Editing a nanobody against a ribosomal-protein-alanine acetyltransferase

The surface this nanobody covers is a patch of strands, loops and helix, where hydrophobic side chains lie among charged ones. It belongs to a ribosomal-protein-alanine acetyltransferase from the Terrabacteria group. Everything said here about structures and binding comes from computed predictions, not measurements.

Target sequence: MNYPIAALPQLETDRIILREISQDDALGMFNYAKRENVGPKAGWPPHEQIEQTSEIIKNMQESMLTETNIGVWAIVHKDDQKMIGTVGLHRLDQKKECVELGYVLSPDYCGQGLMKEACTTLIRWCFEDLQLYRLECGHFEFNTQSKRVIEKLGFRFEGISRKKVVLLDGSRCDLYNYSILKPEYNSKKLPW

Starting nanobody: DVQLVESGGGLVQPGGSLRLSCAASGRGASLDTAGWFRQAPGKEREFVVAIRGIDIFYDAVSLEGRFTISRDNAKNTVYLQINSLRPEDTAVYYCASGRQGGRWGVILEDDFDYWGQGTLVTVSS

The predicted pose of the binder on its target:
């Protein structure tokens, strides 16, 4: 795979721009992260103060482009000029040429195909430029929205990791695991 | 090449306290995701507590209120403060460090790539 790299690339689609996350994104992120129907589906509580959001962005910036992590892009809606979510590549295993896809989108922008548009652009970069062999993604047992996104992206189900996830409230849940392989991408078997 | 070295274990009386330390060294060493596990005699190793960025994750069943994790980035060290010790806390305590980044807000037990040798805590009966 072609890693390390000096910076996250800016990627562009018809409706969105993917660019490296910055502190200027704190207000946009807080506006969706404070809502009750966002974080809990991914295991984190609603943000109570914008300072919490700024600290999380700082941690994203500090963990970017390491031996075990690639980083986080902000999703910017072009027409609204608004930061509306994130996509990220995490849990990098360079020997296995493997990384995990994560994402979140403002509920105000769901149902418009924007998450698929963002993820397909990043997946293309992963296989064509970064030269991954394996891209992973998953969802918690209770997150049916994420299940639908993962399936629309053409990931193949691999199984359930029973009670592997420790949530902030101390409870445990099952993790549903999926992947896309380089041969599947190259043979254009994906539904997009 | 990351190395983790635990210290601070020993023999204590019930109701006592201990502070365990885990110092990280080597190229690429990071304690942004770090945790403590323990293994009692005859039992499987179990998750105790972890820190990831600013978030702290506790095992809700066994450990409420008695265990506190902290991190000192300047010393590249994580600590486990154990209070009100009980005989059932007797175990080898392992420090572990995980991959930087990943899914925000959760801990996966297989996220921990580096492990210390362990430090024995014995609470007299």
């Amino acid at each position: 795979m072609n890693y390390p790299i000096a910076a996250l690339p800016q990627l562009e689609t018809d409706r969105i721009i993917l660019r490296e996350i910055s502190q200027d994104d704190a207000l946009g992120m807080f506006n969706y992260a404070k809502r009750e129907n966002v974080g809990p589906k991914a295991g984190w509580p609603p943000h109570e103060q914008i300072e919490q959001t700024s600290e999380i962005i700082k941690n994203m910036q500090e963990s970017m482009l390491t031996e075990t992590n690639i980083g986080v892009w902000a999703i910017v809606h072009k027409d609204d000029q608004k930061m509306i979510g994130t996509v990220g590549l995490h849990r990098l295993d360079q020997k296995k040429e493997c990384v995990e896809l994560g994402y979140v989108l403002s509920p105000d922008y769901c149902g418009q195909g924007l998450m698929k548009e963002a993820c397909t652009t990043l997946i293309r970069w992963c296989f064509e430029d970064l030269q991954l062999y394996r891209l992973e993604c998953g969802h918690f047992e209770f997150n049916t929205q994420s299940k639908r996104v993962i399936e629309k992206l053409g990931f193949r189900f691999e199984g359930i990791s029973r009670k592997k996830v420790v949530l902030l409230d101390g409870s445990r849940c099952d993790l549903y695991n999926y992947s896309i392989l380089k041969p599947e991408y190259n043979s254009k078997k994906l539904p997009w | 090449d990351v190395q983790l070295v635990e210290s601070g274990g020993g023999l204590v009386q019930p109701g006592g306290s201990l502070r365990l330390s885990c110092a990280a060294s080597g190229r690429g060493a990071s304690l942004d995701t770090a945790g403590w596990f323990r293994q009692a005699p005859g039992k499987e190793r179990e998750f105790v507590v972890a820190i990831r960025g600013i978030d702290i994750f506790y095992d809700a069943v066994s450990l409420e209120g008695r265990f506190t994790i902290s991190r000192d980035n300047a010393k590249n060290t994580v600590y486990l403060q154990i209070n009100s010790l009980r005989p059932e806390d007797t175990a080898v305590y392992y420090c572990a460090s995980g991959r930087q980044g990943g899914r925000w807000g959760v801990i996966l037990e297989d996220d921990f790539d580096y492990w210390g040798q362990g430090t024995l805590v014995t609470v007299s009966s």

Residues are numbered sequentially along each chain, not by an antibody scheme. At the start, the binder's framework and CDR2 meet target residues V166 to R172, while CDR3 reaches target G43, R91, F140 and K164. Edits are always in the binder, and each variant is compared with the best design so far, called the template.

Does D55N strengthen or weaken the complex? In CDR2, D55 rests against target L168. The edit is predicted to strengthen it, and the variant becomes the template. N55 keeps that contact, and a neutral amide may suit a leucine neighbour better than a charge does. CDR3 contacts also rearrange, with binder Q100 reaching target S63 and N69, so the cause may not be local.

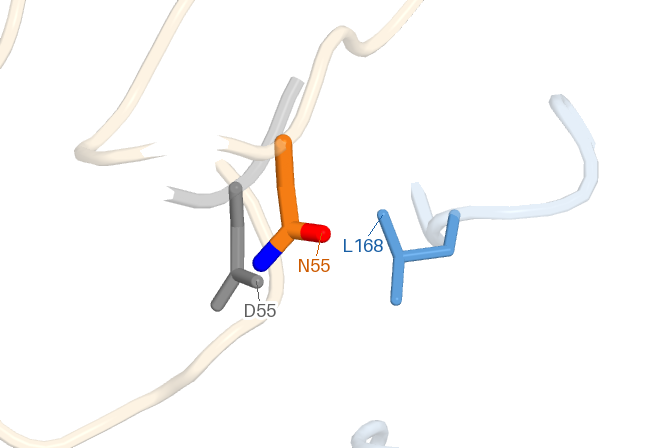
D55N beside target L168, with the old side chain gray, the new one orange and target residues blue. The close-ups each come from a single predicted structure, whose polar contacts are dashed; the text goes by what most predictions agree on, which may be fewer bonds.

If only variants that improve binding are kept, does D110I qualify? D110, in CDR3, forms a salt bridge with target K164 and a backbone hydrogen bond with target R91. It doesn't; predicted binding goes down. I110 lies against R91 but makes neither polar contact, which suggests that this basic patch favors an acid.

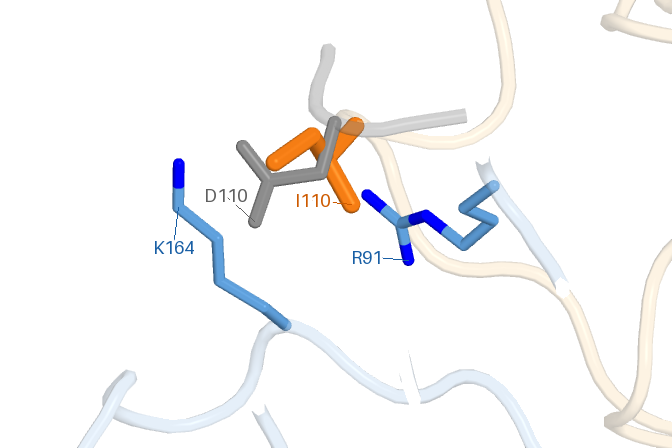
D110I with target R91 and K164.

How does a variant with D59R and G105D compare with the template? D59, in CDR2, pairs with target R172, and G105, in CDR3, grazes target V165 to L167. Its predicted affinity falls far short, and the model cannot place it reliably. An arginine facing R172 could be repelled, and an aspartate may be unwelcome near hydrophobic residues, but the two effects cannot be separated.

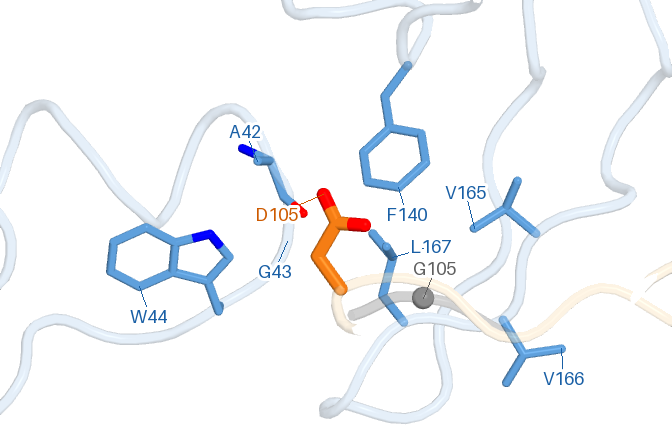
G105D laid onto the earlier design's pose, with target A42 to W44, F140 and V165 to L167.

Would W104F help or hurt? In CDR3, W104 leans on target G43, W44 and I56. It is predicted to hurt, though the variant's position on the target is uncertain. Tryptophan's larger ring, or its ability to donate a hydrogen bond, may supply something phenylalanine lacks.

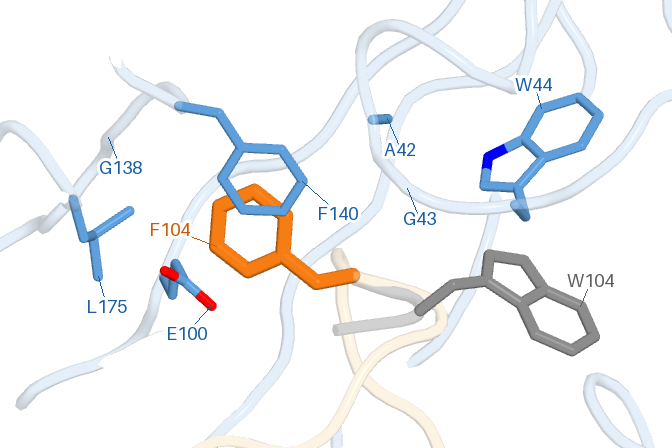
W104F with target A42 to W44, E100, G138, F140 and L175.

Does V106T make the complex stronger or weaker? V106, in CDR3, shares a backbone hydrogen bond with target V166. Much weaker, by prediction, and no dependable arrangement emerges. Threonine is shaped like valine, so the likely trouble is its hydroxyl in hydrophobic surroundings.

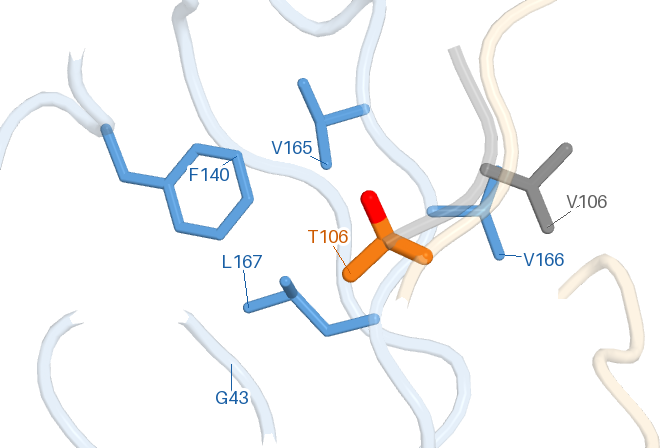
V106T laid onto the earlier design's pose, with target G43, F140 and V165 to L167.

Does the pair D59A and G102Y earn a place? D59 has its salt bridge to target R172, while the binder's G102, in CDR3, only brushes target H90 and E100. It doesn't; modelled binding drops. The tyrosine settles against H90, but A59 hardly reaches R172. The lost charge pair may outweigh the new contact, although the tyrosine could itself be a burden.

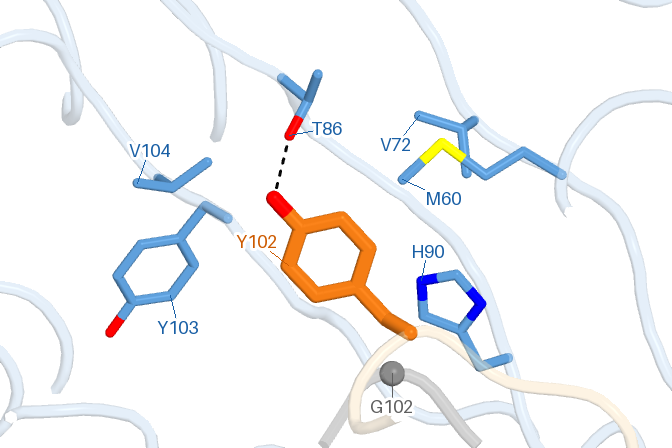
G102Y with target M60, V72, T86, H90, Y103 and V104.

How do I56T and R103F together measure up? I56, in CDR2, has only slight contact with target L168. R103, in CDR3, lies against target F140 and pairs with target E100, but also sits near the like charge of target R91. The variant outperforms the template in predicted affinity and replaces it. T56 stays marginal, while F103 fits against target E100, G138, F140 and L175. Trading a conflicted charge for aromatic packing is a plausible reason, though neither edit is tested alone.

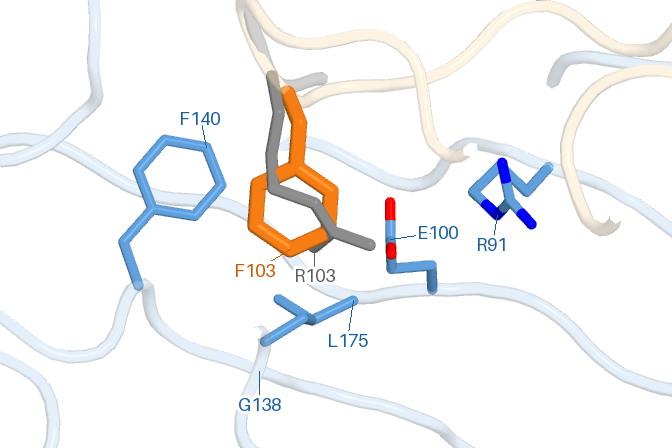
R103F with target R91, E100, G138, F140 and L175.

Is Q100L a help or a hindrance? The binder's Q100, in CDR3, contacts target S63 and N69 and shares a backbone hydrogen bond with target R91. A large hindrance, according to the prediction. The binder shifts, and L100 ends up against target N59 with a backbone hydrogen bond to S63. Glutamine probably suits this polar edge better and may help set the loop's path.

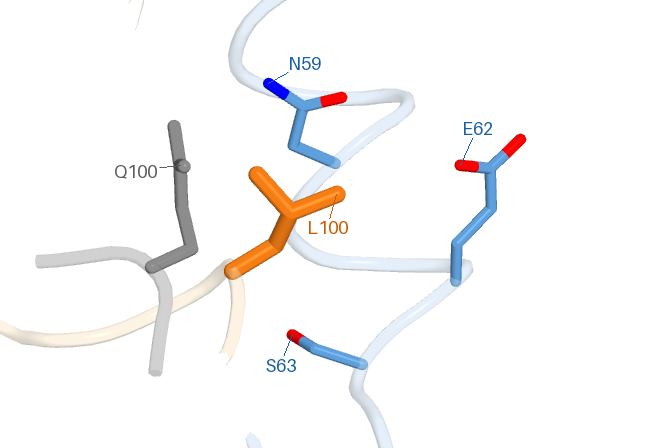
Q100L, with the old binder laid onto the new pose, beside target N59, E62 and S63.

Do R99L and L108F tighten or loosen the complex? Both sit in CDR3. R99 touches target T68 and the like-charged R91 and pairs with target D93, while L108 lies against target V166 and hydrogen-bonds to target K164, backbone to backbone. They are predicted to loosen it. The binder moves, L99 keeps only T68, and F108 meets target K164, V165 and L175. The cost could come from the missing salt bridge or from the rigid ring.

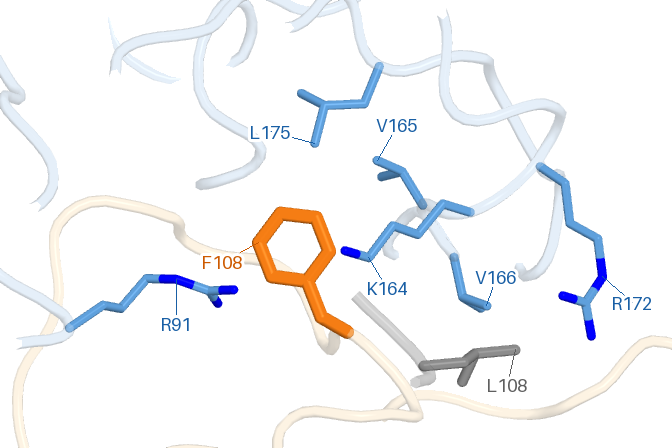
L108F with target R91, K164 to V166, R172 and L175.

Does L108M alone qualify as an improvement? L108 again starts against target V166, with its backbone bond to target K164. It qualifies; predicted binding goes up, and this is the new template. The binder shifts, M108 lies along target K164, V165 and L175, and binder F103 moves to target A42, W44 and H90. Phenylalanine reached the same neighbours as M108, so methionine's flexibility may matter, or the earlier loss may belong to R99L.

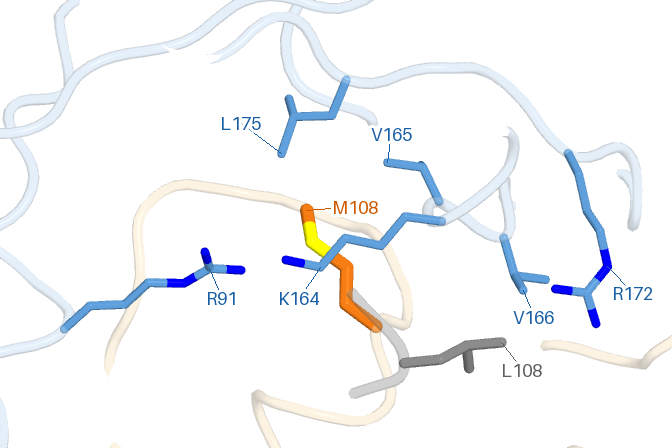
L108M with target R91, K164 to V166, R172 and L175.

Where does a variant with I54R and I107L stand against the template? I54, in CDR2, skims target Q52, and I107, in CDR3, makes a backbone hydrogen bond with target V166. Far below it in computed affinity. R54 now rests on Q52 and L107 keeps the bond, so the local contacts do not explain the drop. Elsewhere, binder F47 loses target V166 and binder F103 loses target Y103 and V104, hinting at poorer seating.

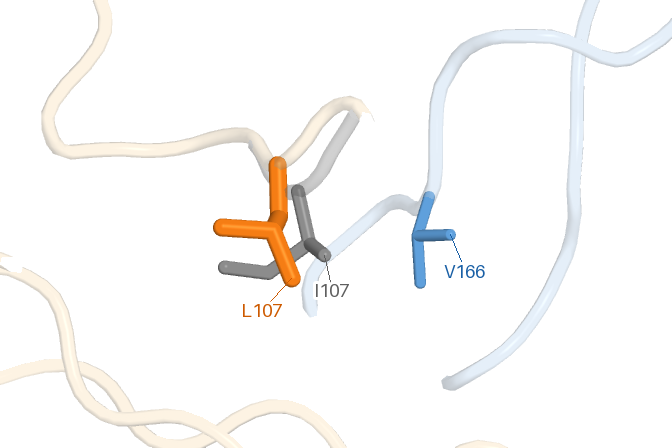
I107L beside target V166.

Would D59N with R99Q help or hurt? D59 pairs with target R172, and R99 now rests on target T68. The pair is predicted to hurt badly. The binder's N59 finds no lasting partner, and Q99 only grazes target T68, R91 and L92. Every variant that gives up D59 has lost ground, which points to its salt bridge, but each carries a second edit.

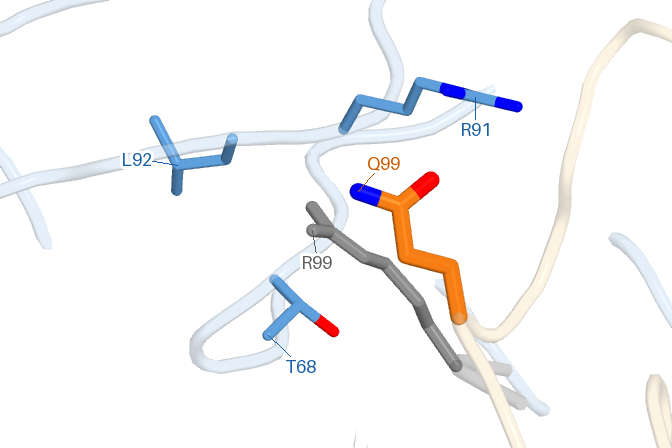
R99Q with target T68, R91 and L92.

Does V106I strengthen or weaken binding? In this template V106 nestles against target F140, V165 and L167. It weakens predicted binding greatly. I106 keeps F140 and V165 but loses L167, and binder F103 comes away from target A42, W44 and Y103. Together with the threonine result, this suggests a snug hydrophobic site that tolerates neither polarity nor extra bulk.

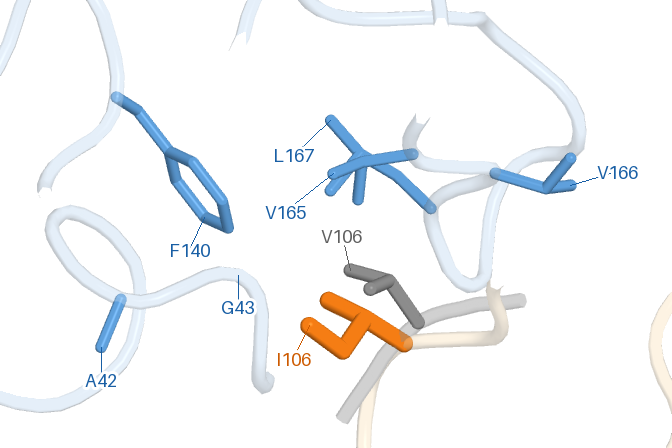
V106I with target A42, G43, F140 and V165 to L167.

Are D32N and F103I worth keeping? D32, in CDR1, is just within reach of target N59. F103 contacts target A42, H90 and G102 to V104, with a backbone hydrogen bond to target W44. They are not; modelled binding falls steeply. N32 gains a hydrogen bond to N59, but I103 touches only target F140, and binder W104 loses target A42 and E100. A branched side chain probably cannot fill the ring's space, though D32N may contribute.

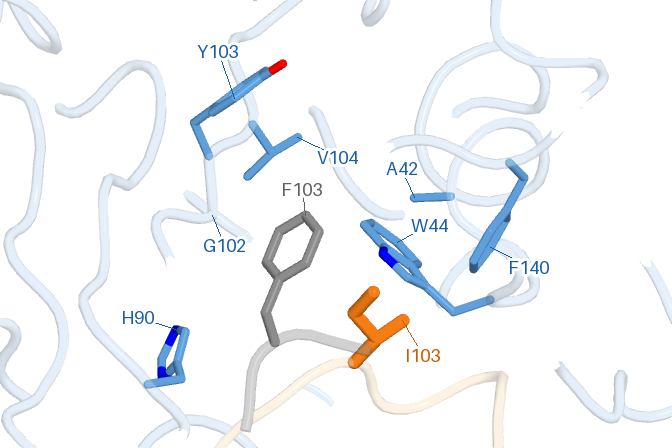
F103I with target A42, W44, H90, G102 to V104 and F140.

How does the variant with Y58S and W104M compare? Y58, in CDR2, lightly touches target V166 and G170. W104 now sits among target A42, G138 to F140 and L175, and hydrogen-bonds to target E100. It falls well short in predicted affinity. S58 stays peripheral, M104 holds no stable contact, and binder F103 loses target A42, W44 and H90. As W104F also lost ground, the missing tryptophan is the likelier cause.

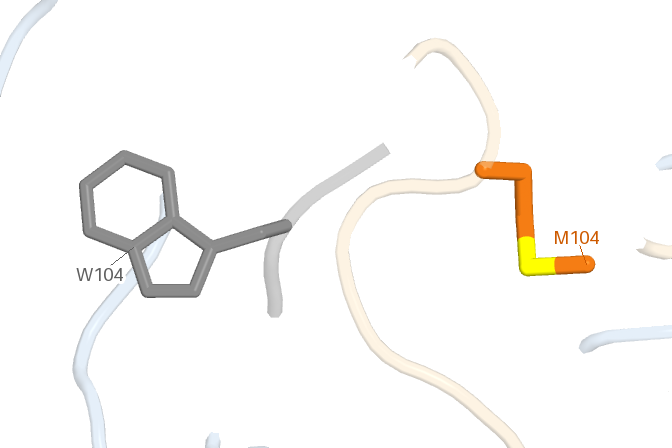
W104M, with the old binder laid onto the new pose and no target residue close enough to draw.

Does I107T help or hurt the interaction? I107 holds target V166 through a backbone hydrogen bond. The prediction is that it hurts severely. The binder shifts, T107 has no consistent contact, and binder F47, N55 and F57 lose their hold on target V166 to L168. Although the original bond uses the backbone, isoleucine's shape and hydrophobicity may keep that backbone in place.

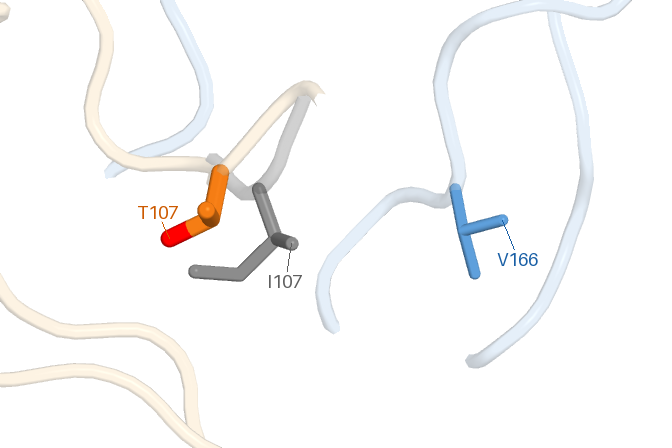
I107T beside target V166.

Do G105N and D110E strengthen or weaken the complex? G105 shares a backbone hydrogen bond with target A42, and D110 forms a salt bridge with target K164. They strengthen it in the model, and the variant becomes the template. N105 keeps its bond, adds another to the backbone of target G43, and rests against G43 and W44. E110 preserves the salt bridge and also lies along K164. Either edit could explain the gain, since both add contact while keeping the existing bonds.

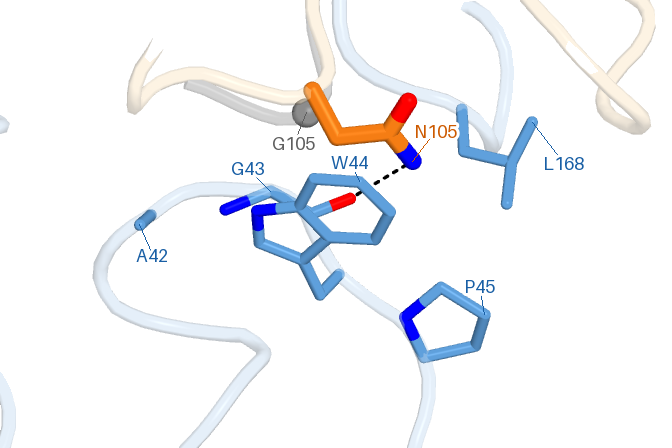
G105N with target A42 to P45 and L168.

Does T56E with F103V qualify as an improvement? T56 sits at the fringe of target L168, and F103 lies among target A42, W44, H90 and G102 to V104. It doesn't; predicted binding drops sharply, and the model finds no trustworthy placement. Valine may be too small for the ring's site, echoing F103I, but the new charge near L168 could also be responsible.

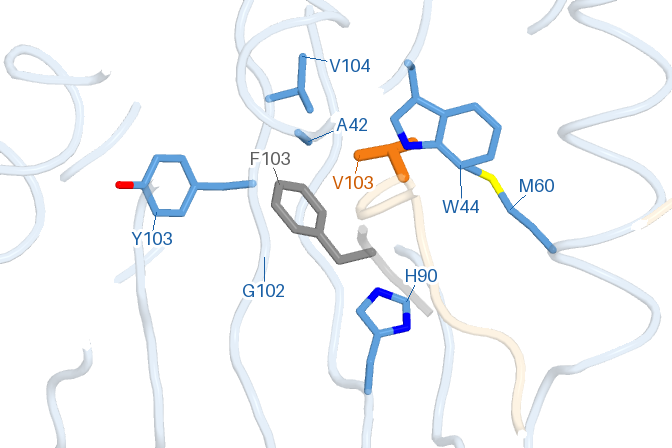
F103V laid onto the earlier design's pose, with target A42, W44, M60, H90 and G102 to V104.

The best design overall carries D55N, I56T, R103F, G105N, L108M and D110E. It is predicted to bind far better than the starting nanobody, and its interface is modelled with confidence.

Final nanobody: DVQLVESGGGLVQPGGSLRLSCAASGRGASLDTAGWFRQAPGKEREFVVAIRGINTFYDAVSLEGRFTISRDNAKNTVYLQINSLRPEDTAVYYCASGRQGGFWNVIMEEDFDYWGQGTLVTVSS

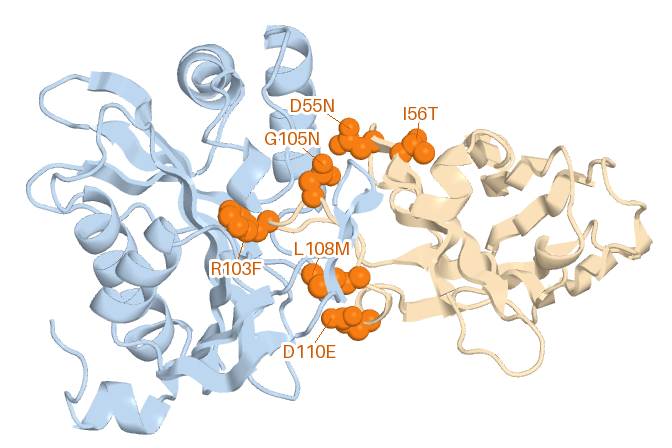
The whole final complex, with the target pale blue, the binder pale orange and side chains that differ from the start as orange spheres.

The predictions favor an interface carried mainly by CDR3. At its centre are two aromatic residues, binder F103 against target H90 and G102 to V104, and binder W104 against target E100, F140 and L175. They favor valine at binder position 106, isoleucine at 107 where the backbone bonds to target V166, and methionine at 108 beside target V165 and L175. Binder N105 appears to suit the target's A42 to W44 stretch, though its benefit is never isolated.

Around this core, the predictions favor acids facing the target's basic residues: binder D59 with R172, E110 with K164 and D111 with R91. Binder F47, F57 and a neutral N55 cover target V166 to L168. The changes to avoid, on these predictions, are smaller side chains at binder positions 103 and 104, threonine at 106 or 107, extra bulk at 106, leucine at 100, and loss of the acid at 110 or, less certainly, at 59.